# Antibody variants against a ribonuclease P protein

The target is the ribonuclease P protein component from Carboxylicivirga.

Target sequence: MEQQRFTFKKQERLCSRDTIQSLFDKGQSFVKYPFRVTYMELDKNEKADAQILVSVSKRRFKRAYKRNRLKRLIREAYRLNKHQLTDELKERNVKLAIAFIYLPTEILDYTSIEKAMQKALKRVGKEALSDG

Starting Fv, numbered sequentially along each chain: VH: QVQLVQSGAEVKKPGASVKVSCKASGYTFTAYFIHWVRQAPGQGLEWMGRIDPVLDIIKYAPRLQDRVTMTRDTSTSTVYMELSSLRSEDTAVYYCARGPGNDLFSLLYWGQGTTVTVSS VL: DVVMTQSPLSLPVTLGQPASISCKSSQSVLNKFDTNFFNWFQQRPGQSPRRLIYEASNRDSGVPDRFSGSGSGTDFTLKISRVEAEDVGVYYCMQHRLMPFTFGQGTRLEIK

Predicted starting complex, target first:
């Protein structure tokens, strides 16, 4: 039995401009407050089961330290909760790109962010891996 | 309750521009795209494009991309669609629309429509 | 662009009788997650479009159960089991899988 790991590696970060553009052009989107979540299937030869992007608006958070703190909170919530999704992705041989767009104008507490992340990941799994 | 309330009817001459507003209420304005759809008299529906109010990312239908501009004002929860170099074939009812939370592109909520008439 | 082709374009129906409207897309609107990005709309005279069916087969809240949608991929059908006078209007299919999003030409339902 493999031990569950809570790492967040470079390969799990969505960095490709072409992939990011495709994600926002063609991806499926839903709202699970405080997030708007957009996701899209990736090529099966991608190394990571999921690659994520966290978006925090410079217009709404002008101070860089606030944006960086918020991104760290969101990534931490993802890192600690991703296995409910990524284990199923691996089993089904599905790769995803996922964007989490932060909607509020204030930094919510970690507990609220984590609860929303858990629900968002559950919904992505239900929608992306439904095969009847 | 979600409401999309549009500006009033416009009469324009060929070559002019028109700017239609769509004021949103009853939801978190920045969370959802606003789409624009038009309908010429006695004709079907044509999707014109959409705007993402939080990222300010806009996608236009290719047929219209050279003449249409979409903007938003988050302080008033209002989206604008401006169509330039008007022609008689731009005479139509213009709608704004929003998808539900489970599918942002599915066009569940519609404004009342804005009639734009282009005549010499 | 994905072309959405409806038939018939004009549909006179006797009250209480069934009606059926077909929509075919030039490309599949089914994604890899088995979701059809396909809606049916009703537009009554002088009104904005109203979504009736989403994801090909799911009725919206407040839509009577005499309306049903079926099909997948490229072939879709809207059925009205017993047409009522209030059903008069134009019915449009729409796909939103591929930009630009596109509508069928419309089917005008009338009582004969």
């Amino acid at each position: 039995m493999e031990q569950q790991r809570f790492t967040f590696k470079k390969q799990e970060r969505l960095c490709s401009r072409d992939t990011i553009q495709s994600l926002f052009d063609k991806g499926q989107s839903f709202v699970k407050y405080p997030f708007r979540v957009t996701y899209m299937e990736l090529d099966k030869n991608e190394k990571a089961d999921a690659q994520i992007l966290v978006s925090v608006s410079k217009r709404r958070f002008k101070r860089a330290y606030k944006r960086n703190r918020l991104k760290r909170l969101i990534r931490e919530a993802y890192r600690l909760n991703k296995h409910q999704l990524t284990d199923e992705l691996k089993e089904r041989n599905v790769k995803l790109a996922i964007a989490f767009i932060y909607l509020p104008t204030e930094i919510l507490d970690y507990t609220s962010i984590e609860k929303a992340m858990q629900k968002a990941l559950k919904r992505v799994g239900k929608e992306a891996l439904s095969d009847g | 309750q979600v409401q999309l309330v549009q500006s009033g009817a416009e009469v324009k001459k060929p070559g002019a521009s028109v700017k239609v507003s769509c004021k949103a209420s009853g939801y978190t304005f920045t969370a959802y795209f606003i789409h624009w759809v038009r309908q010429a008299p006695g004709q079907g529906l044509e999707w014109m494009g959409r705007i993402d109010p939080v990222l300010d990312i806009i996608k236009y239908a290719p047929r219209l991309q050279d003449r249409v501009t979409m903007t938003r004002d988050t302080s008033t929860s209002t989206v604008y669609m401006e169509l330039s170099s008007l022609r008689s074939e731009d005479t139509a009812v213009y709608y704004c629309a929003r998808g539900p939370g489970n599918d942002l592109f599915s066009l569940l909520y519609w404004g009342q429509g804005t009639t734009v008439t282009v005549s010499s | 662009d994905v072309v959405m082709t409806q038939s018939p374009l004009s549909l006179p129906v006797t009250l209480g009788q069934p009606a059926s409207i077909s929509c075919k897309s030039s490309q599949s609107v089914l994604n890899k997650f088995d979701t059809n990005f396909f809606n049916w709309f009703q537009q009554r005279p002088g009104q904005s479009p109203r979504r009736l069916i989403y994801e090909a087969s799911n009725r919206d809240s407040g839509v009577p159960d005499r309306f049903s949608g079926s099909g997948s991929g490229t072939d879709f059908t809207l059925k009205i089991s017993r047409v009522e006078a209030e059903d008069v209007g134009v019915y449009y299919c729409m796909q939103h899988r591929l930009m630009p999003f596109t509508f069928g030409q419309g089917t005008r339902l009338e009582i004969k």

All structures and effects described here are computational predictions for the binding interface, not measurements.

## The first CDR loops and heavy-chain CDR2

The first design, heavy-chain T28L, is predicted to boost binding greatly. Threonine makes no lasting contact here, whereas leucine rests against target Y33 and L103. The longer, nonpolar side chain probably reaches a hydrophobic patch that threonine leaves uncovered. This becomes the baseline, the best design so far, on which further mutations are made.

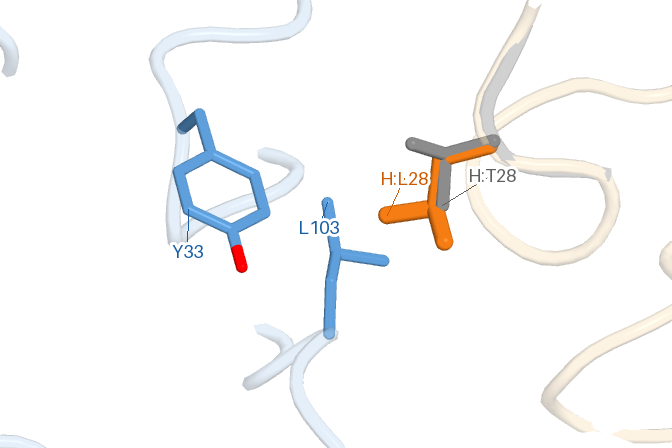
Heavy-chain T28L beside target Y33 and L103, with the old side chain gray, the new one orange and target residues blue. Each close-up shows one of several predicted models, with close polar atoms joined by dashes; some don't hold up in repeat predictions, and the text doesn't count them.

Pairing heavy-chain Y32N with light-chain F33V is strongly disfavored by the calculation. In the baseline, the tyrosine lies against target V31 and the phenylalanine against target Y39, E41, L96 and A128. The variant has no reliable pose. Losing two aromatic surfaces is a plausible cause, though their shares cannot be separated.

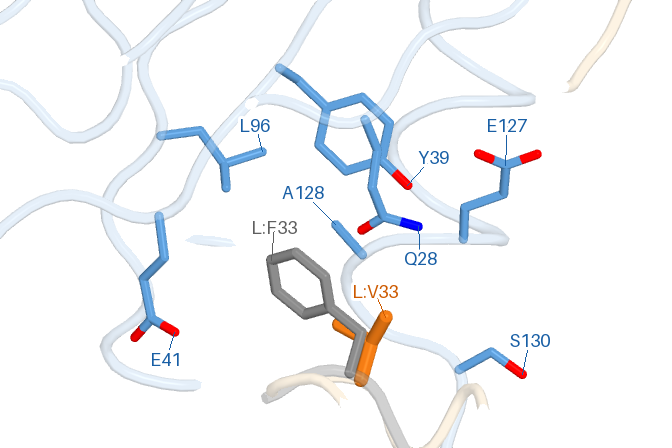
Light-chain F33V overlaid on the baseline pose, near target Y39, E41, L96 and A128.

Heavy-chain D52E with D56W underperforms badly in silico. The two aspartates form salt bridges with target R36 and R59, respectively, and the mutant cannot be placed with confidence. Glutamate keeps the charge but extends its reach, while tryptophan replaces charge with bulk, so either could upset an arginine pairing.

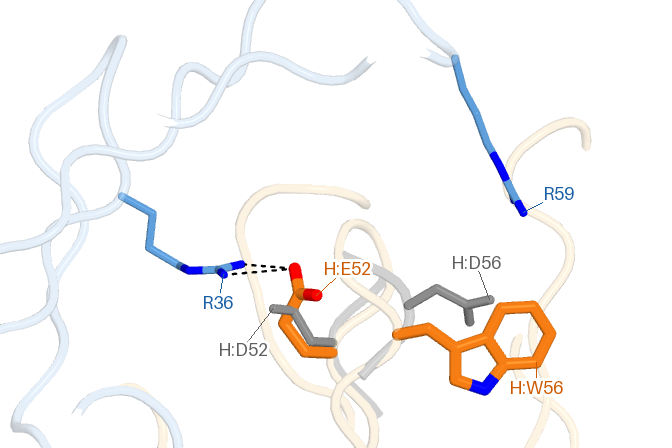
Heavy-chain D52E and D56W with target R36 and R59.

## Heavy-chain CDR3 and the surrounding loops

Together, heavy-chain T30V and G101E are predicted to improve binding, and both join the baseline. Valine loses threonine's hydrogen bond to target R60 but still leans on that residue. Glutamate keeps glycine's backbone hydrogen bond with target V31 and adds packing there, while heavy-chain V54 comes to touch target I101. The added packing may outweigh the lost bond.

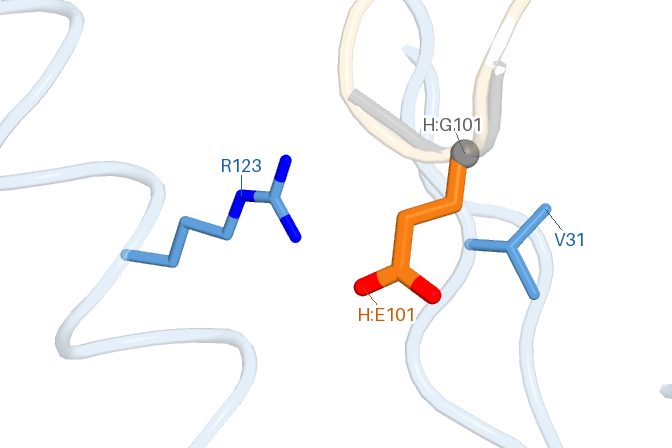
Heavy-chain G101E with target V31 and R123.

Heavy-chain V54Q plus light-chain F33Y is expected to hurt. Glutamine stays against target I101 and hydrogen-bonds to the target Y102 backbone. Tyrosine bonds to target E41 and keeps A128, but gives up packing with Y39 and L96. Other polar contacts appear, while heavy-chain F33 leaves target R36 and light-chain N31 loses its bond to target Q28. The new bonds apparently do not repay these losses.

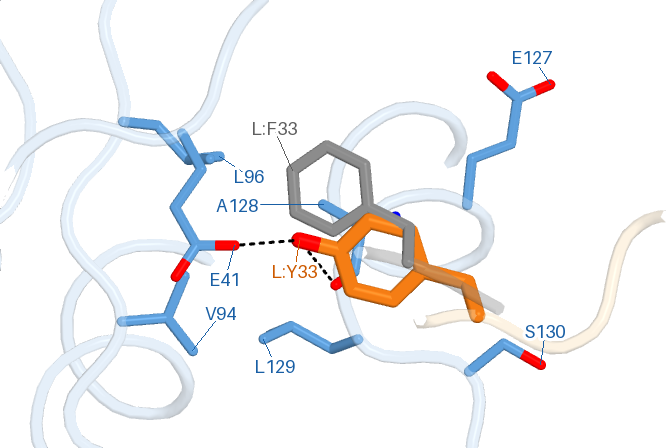
Light-chain F33Y with target E41, L96 and A128.

The calculation is essentially indifferent to heavy-chain L104V, so leucine stays. Both side chains sit against target S29 and R36, suggesting that the smaller one is adequate. New backbone hydrogen bonds to those two residues come alongside the loss of the contact between heavy-chain V54 and target I101.

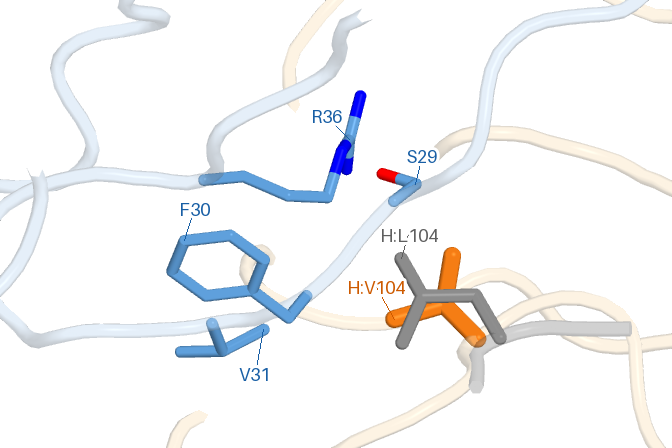
Heavy-chain L104V with target S29, F30, V31 and R36.

A design carrying heavy-chain Y32I, K59N and N102D is predicted to impair binding severely. It removes the ring that meets target V31 and the charge that pairs with target D25, and puts an acid where asparagine only grazes target S29, F30 and R123. No trustworthy pose emerges to show which matters most.

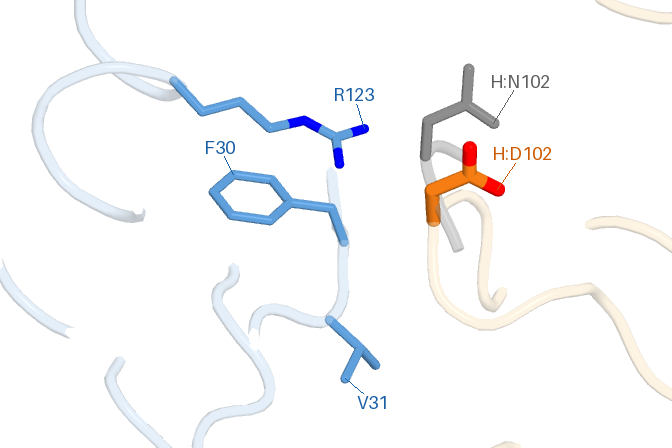
Heavy-chain N102D with target F30, V31 and R123.

With heavy-chain L28V and V30F, the design underperforms in silico. Valine at 28 still touches target Y33 but no longer L103, and phenylalanine at 30 merely keeps the existing contact with target R60. Heavy-chain A31 also loses target V31. Shorter reach at 28 is a likely contributor.

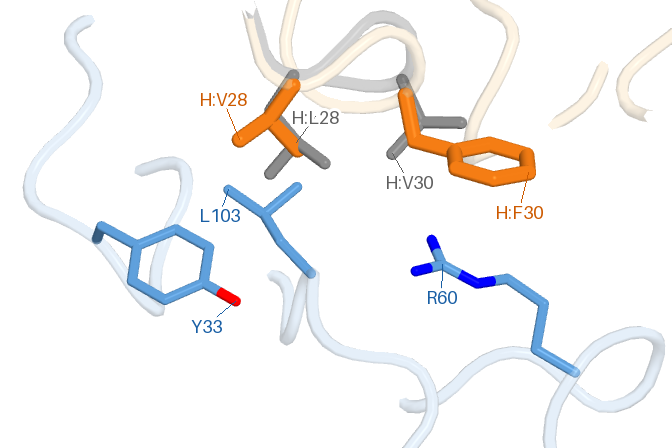
Heavy-chain L28V and V30F with target Y33, R60 and L103.

The calculation disfavors heavy-chain F33K combined with L104Q. Phenylalanine lies against target R36, whereas lysine hardly meets it and brings a like charge nearby. Glutamine exchanges leucine's packing with target S29 and R36 for a hydrogen bond to R36. Hydrogen bonds to target F24 and Q28 disappear too, so the cost may be spread across the site.

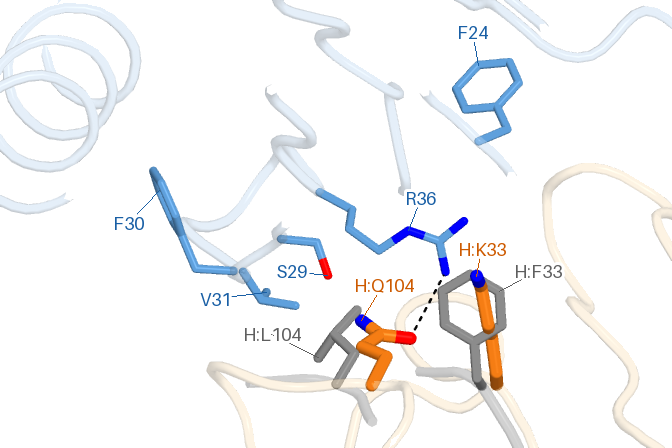
Heavy-chain F33K and L104Q with target F24, S29 and R36.

## The light-chain loops and the region around target R36

Heavy-chain L104Q, now with light-chain K32S and D34G, outperforms the baseline in silico, and all three are kept. Glutamine retains packing with target R36 but not S29. Serine stays against target E41, as lysine does, and adds a hydrogen bond. Glycine removes an aspartate that skims target S130 and D131, possibly easing repulsion. Since L104Q appears in both a favored and a disfavored design, its companions may decide the outcome.

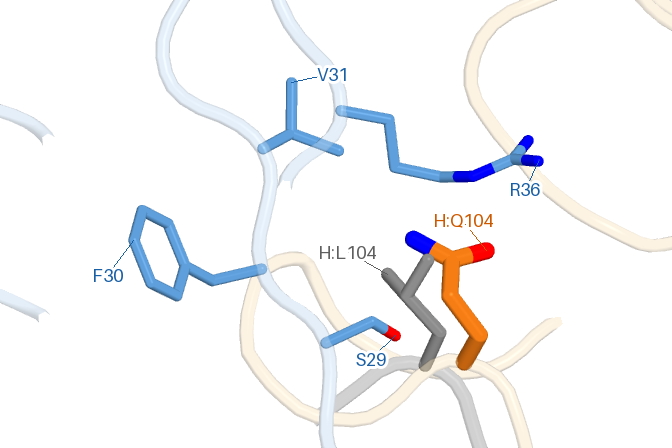
Heavy-chain L104Q with target S29, F30, V31 and R36.

Light-chain F37L with M99A is expected to help, and the pair enters the baseline. Phenylalanine touches target Q28 and methionine touches target D25, while neither replacement holds a stable contact. The contacts do not explain this gain.

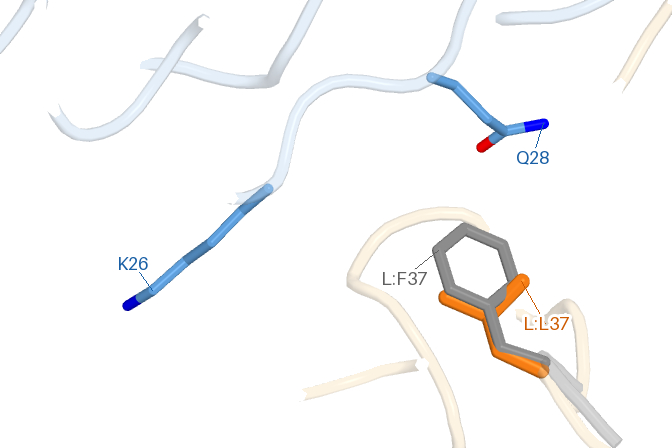
Light-chain F37L with target K26 and Q28.

Combining heavy-chain D52Y and light-chain N31I is predicted to diminish binding sharply. The aspartate's salt bridge to target R36 and the asparagine's hydrogen bond to target Q28 both vanish. The antibody adopts another pose, with tyrosine against target Q28 and isoleucine against target E88 and K126. One or both polar contacts may help set the original orientation.

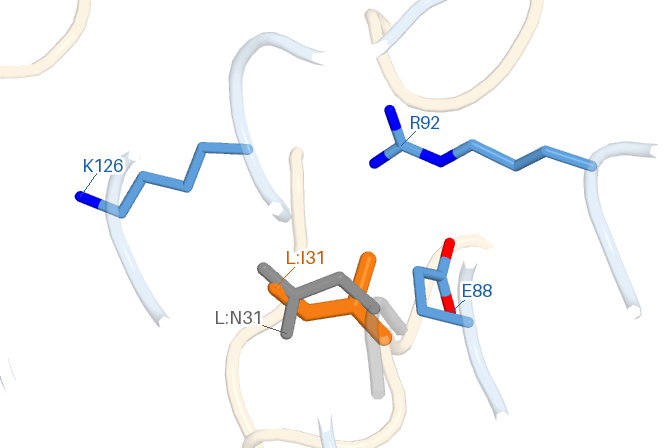
Light-chain N31I near target E88, R92 and K126, with the baseline antibody overlaid on the variant's pose.

## The heavy-chain loops around target I101 and L103

Heavy-chain V54I with F105D leaves predicted binding about the same, and neither is kept. Isoleucine adds target I101 to valine's contact with L103. Phenylalanine only brushes target F24, D25 and G27, so probably little is lost when aspartate finds no partner. Gains and losses elsewhere appear to cancel.

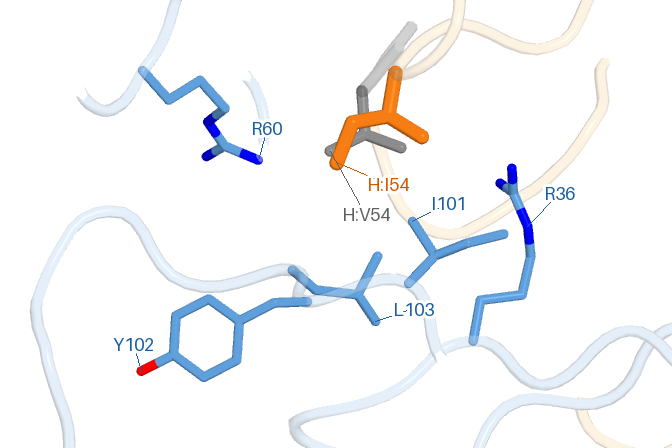
Heavy-chain V54I with target I101, Y102 and L103.

Heavy-chain L55V plus E101D is disfavored by the calculation. Leucine nestles against target F24 and I101, while valine scarcely reaches target S55 and I101. Aspartate preserves glutamate's salt bridge to target R123 and one hydrogen bond to target V31, but loses the backbone-to-backbone bond. Heavy-chain F33 also comes off target R36. Either replacement may simply be too short.

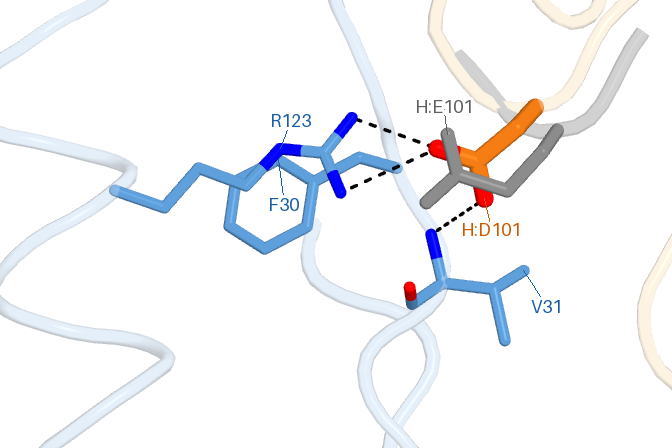
Heavy-chain E101D with target F30, V31 and R123.

The heavy-chain trio L28N, F33E and V54D is expected to hurt greatly. The original residues pack against target Y33 and L103, R36, and L103, respectively, and the variant yields no dependable pose. Polar and acidic groups probably replace this nonpolar surface poorly, even with an arginine nearby.

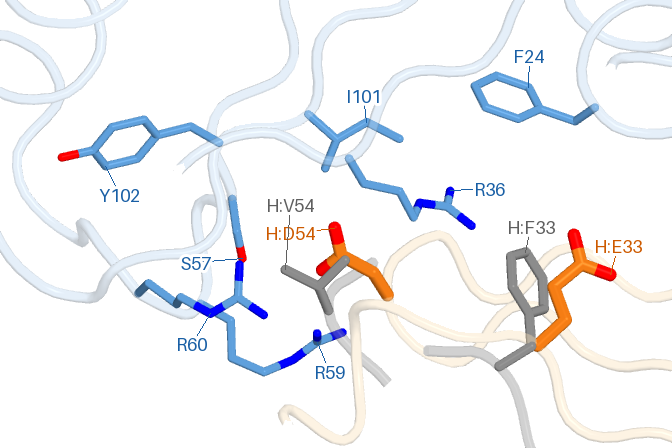
Heavy-chain V54D and F33E with target F24, R36, R60 and I101.

Heavy-chain L28V with V54W underperforms by a wide margin in silico. Valine at 28 loses target L103 and only grazes Y33. Tryptophan spreads beyond target L103 to S57, R60 and I101, but heavy-chain L55 loses target I101 and heavy-chain R50 loses its salt bridge to target D25. The large ring may crowd its neighbors, compounding the shorter reach at 28.

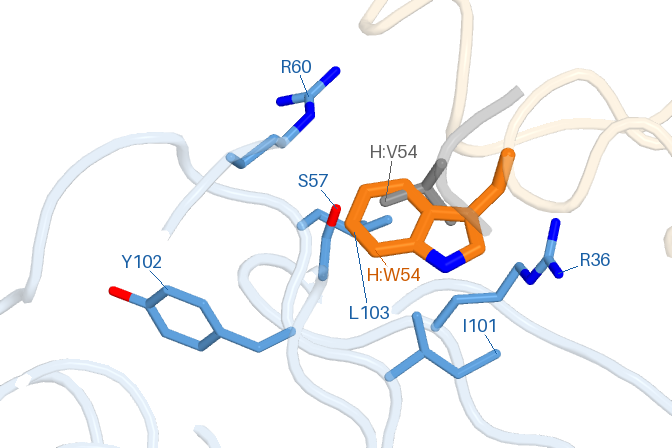
Heavy-chain V54W with target S57, R60, I101 and L103.

## The whole interface

The best design is the baseline reached with light-chain F37L and M99A. It also carries heavy-chain T28L, T30V, G101E and L104Q, and light-chain K32S and D34G. It far outperforms the start in silico, with a confidently predicted interface.

Its sequence: VH: QVQLVQSGAEVKKPGASVKVSCKASGYLFVAYFIHWVRQAPGQGLEWMGRIDPVLDIIKYAPRLQDRVTMTRDTSTSTVYMELSSLRSEDTAVYYCARGPENDQFSLLYWGQGTTVTVSS VL: DVVMTQSPLSLPVTLGQPASISCKSSQSVLNSFGTNLFNWFQQRPGQSPRRLIYEASNRDSGVPDRFSGSGSGTDFTLKISRVEAEDVGVYYCMQHRLAPFTFGQGTRLEIK

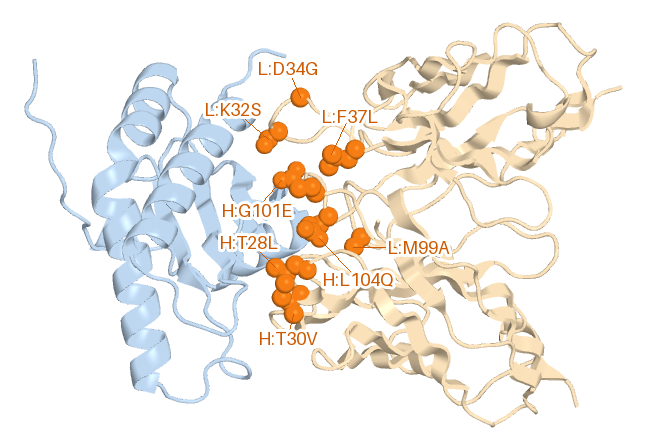
The final complex, with the target pale blue, the antibody pale orange and side chains that differ from the start as orange spheres.

The predictions favor medium-sized hydrophobic side chains at heavy-chain 28, 30, 54 and 55, covering target Y33, L103, I101 and F24. Leucine at 28 has the clearest support, as the only gain from a lone mutation. Aromatics are preferred at heavy-chain 32 and 33, against target V31 and R36, as is phenylalanine at light-chain 33, against target Y39, L96 and A128.

The favored polar contacts pair heavy-chain D52 with target R36, heavy-chain R50 and K59 with target D25, heavy-chain E101 with target V31 and R123, and light-chain N31 with target Q28. Heavy-chain 104 appears more tolerant, accepting leucine, valine or, in one combination, glutamine.

Although the evidence comes from combined mutations, the predictions argue against shortening heavy-chain L28 or L55, putting bulky or polar residues at heavy-chain 54, removing the rings at heavy-chain 32 and 33 or light-chain 33, and replacing heavy-chain D52.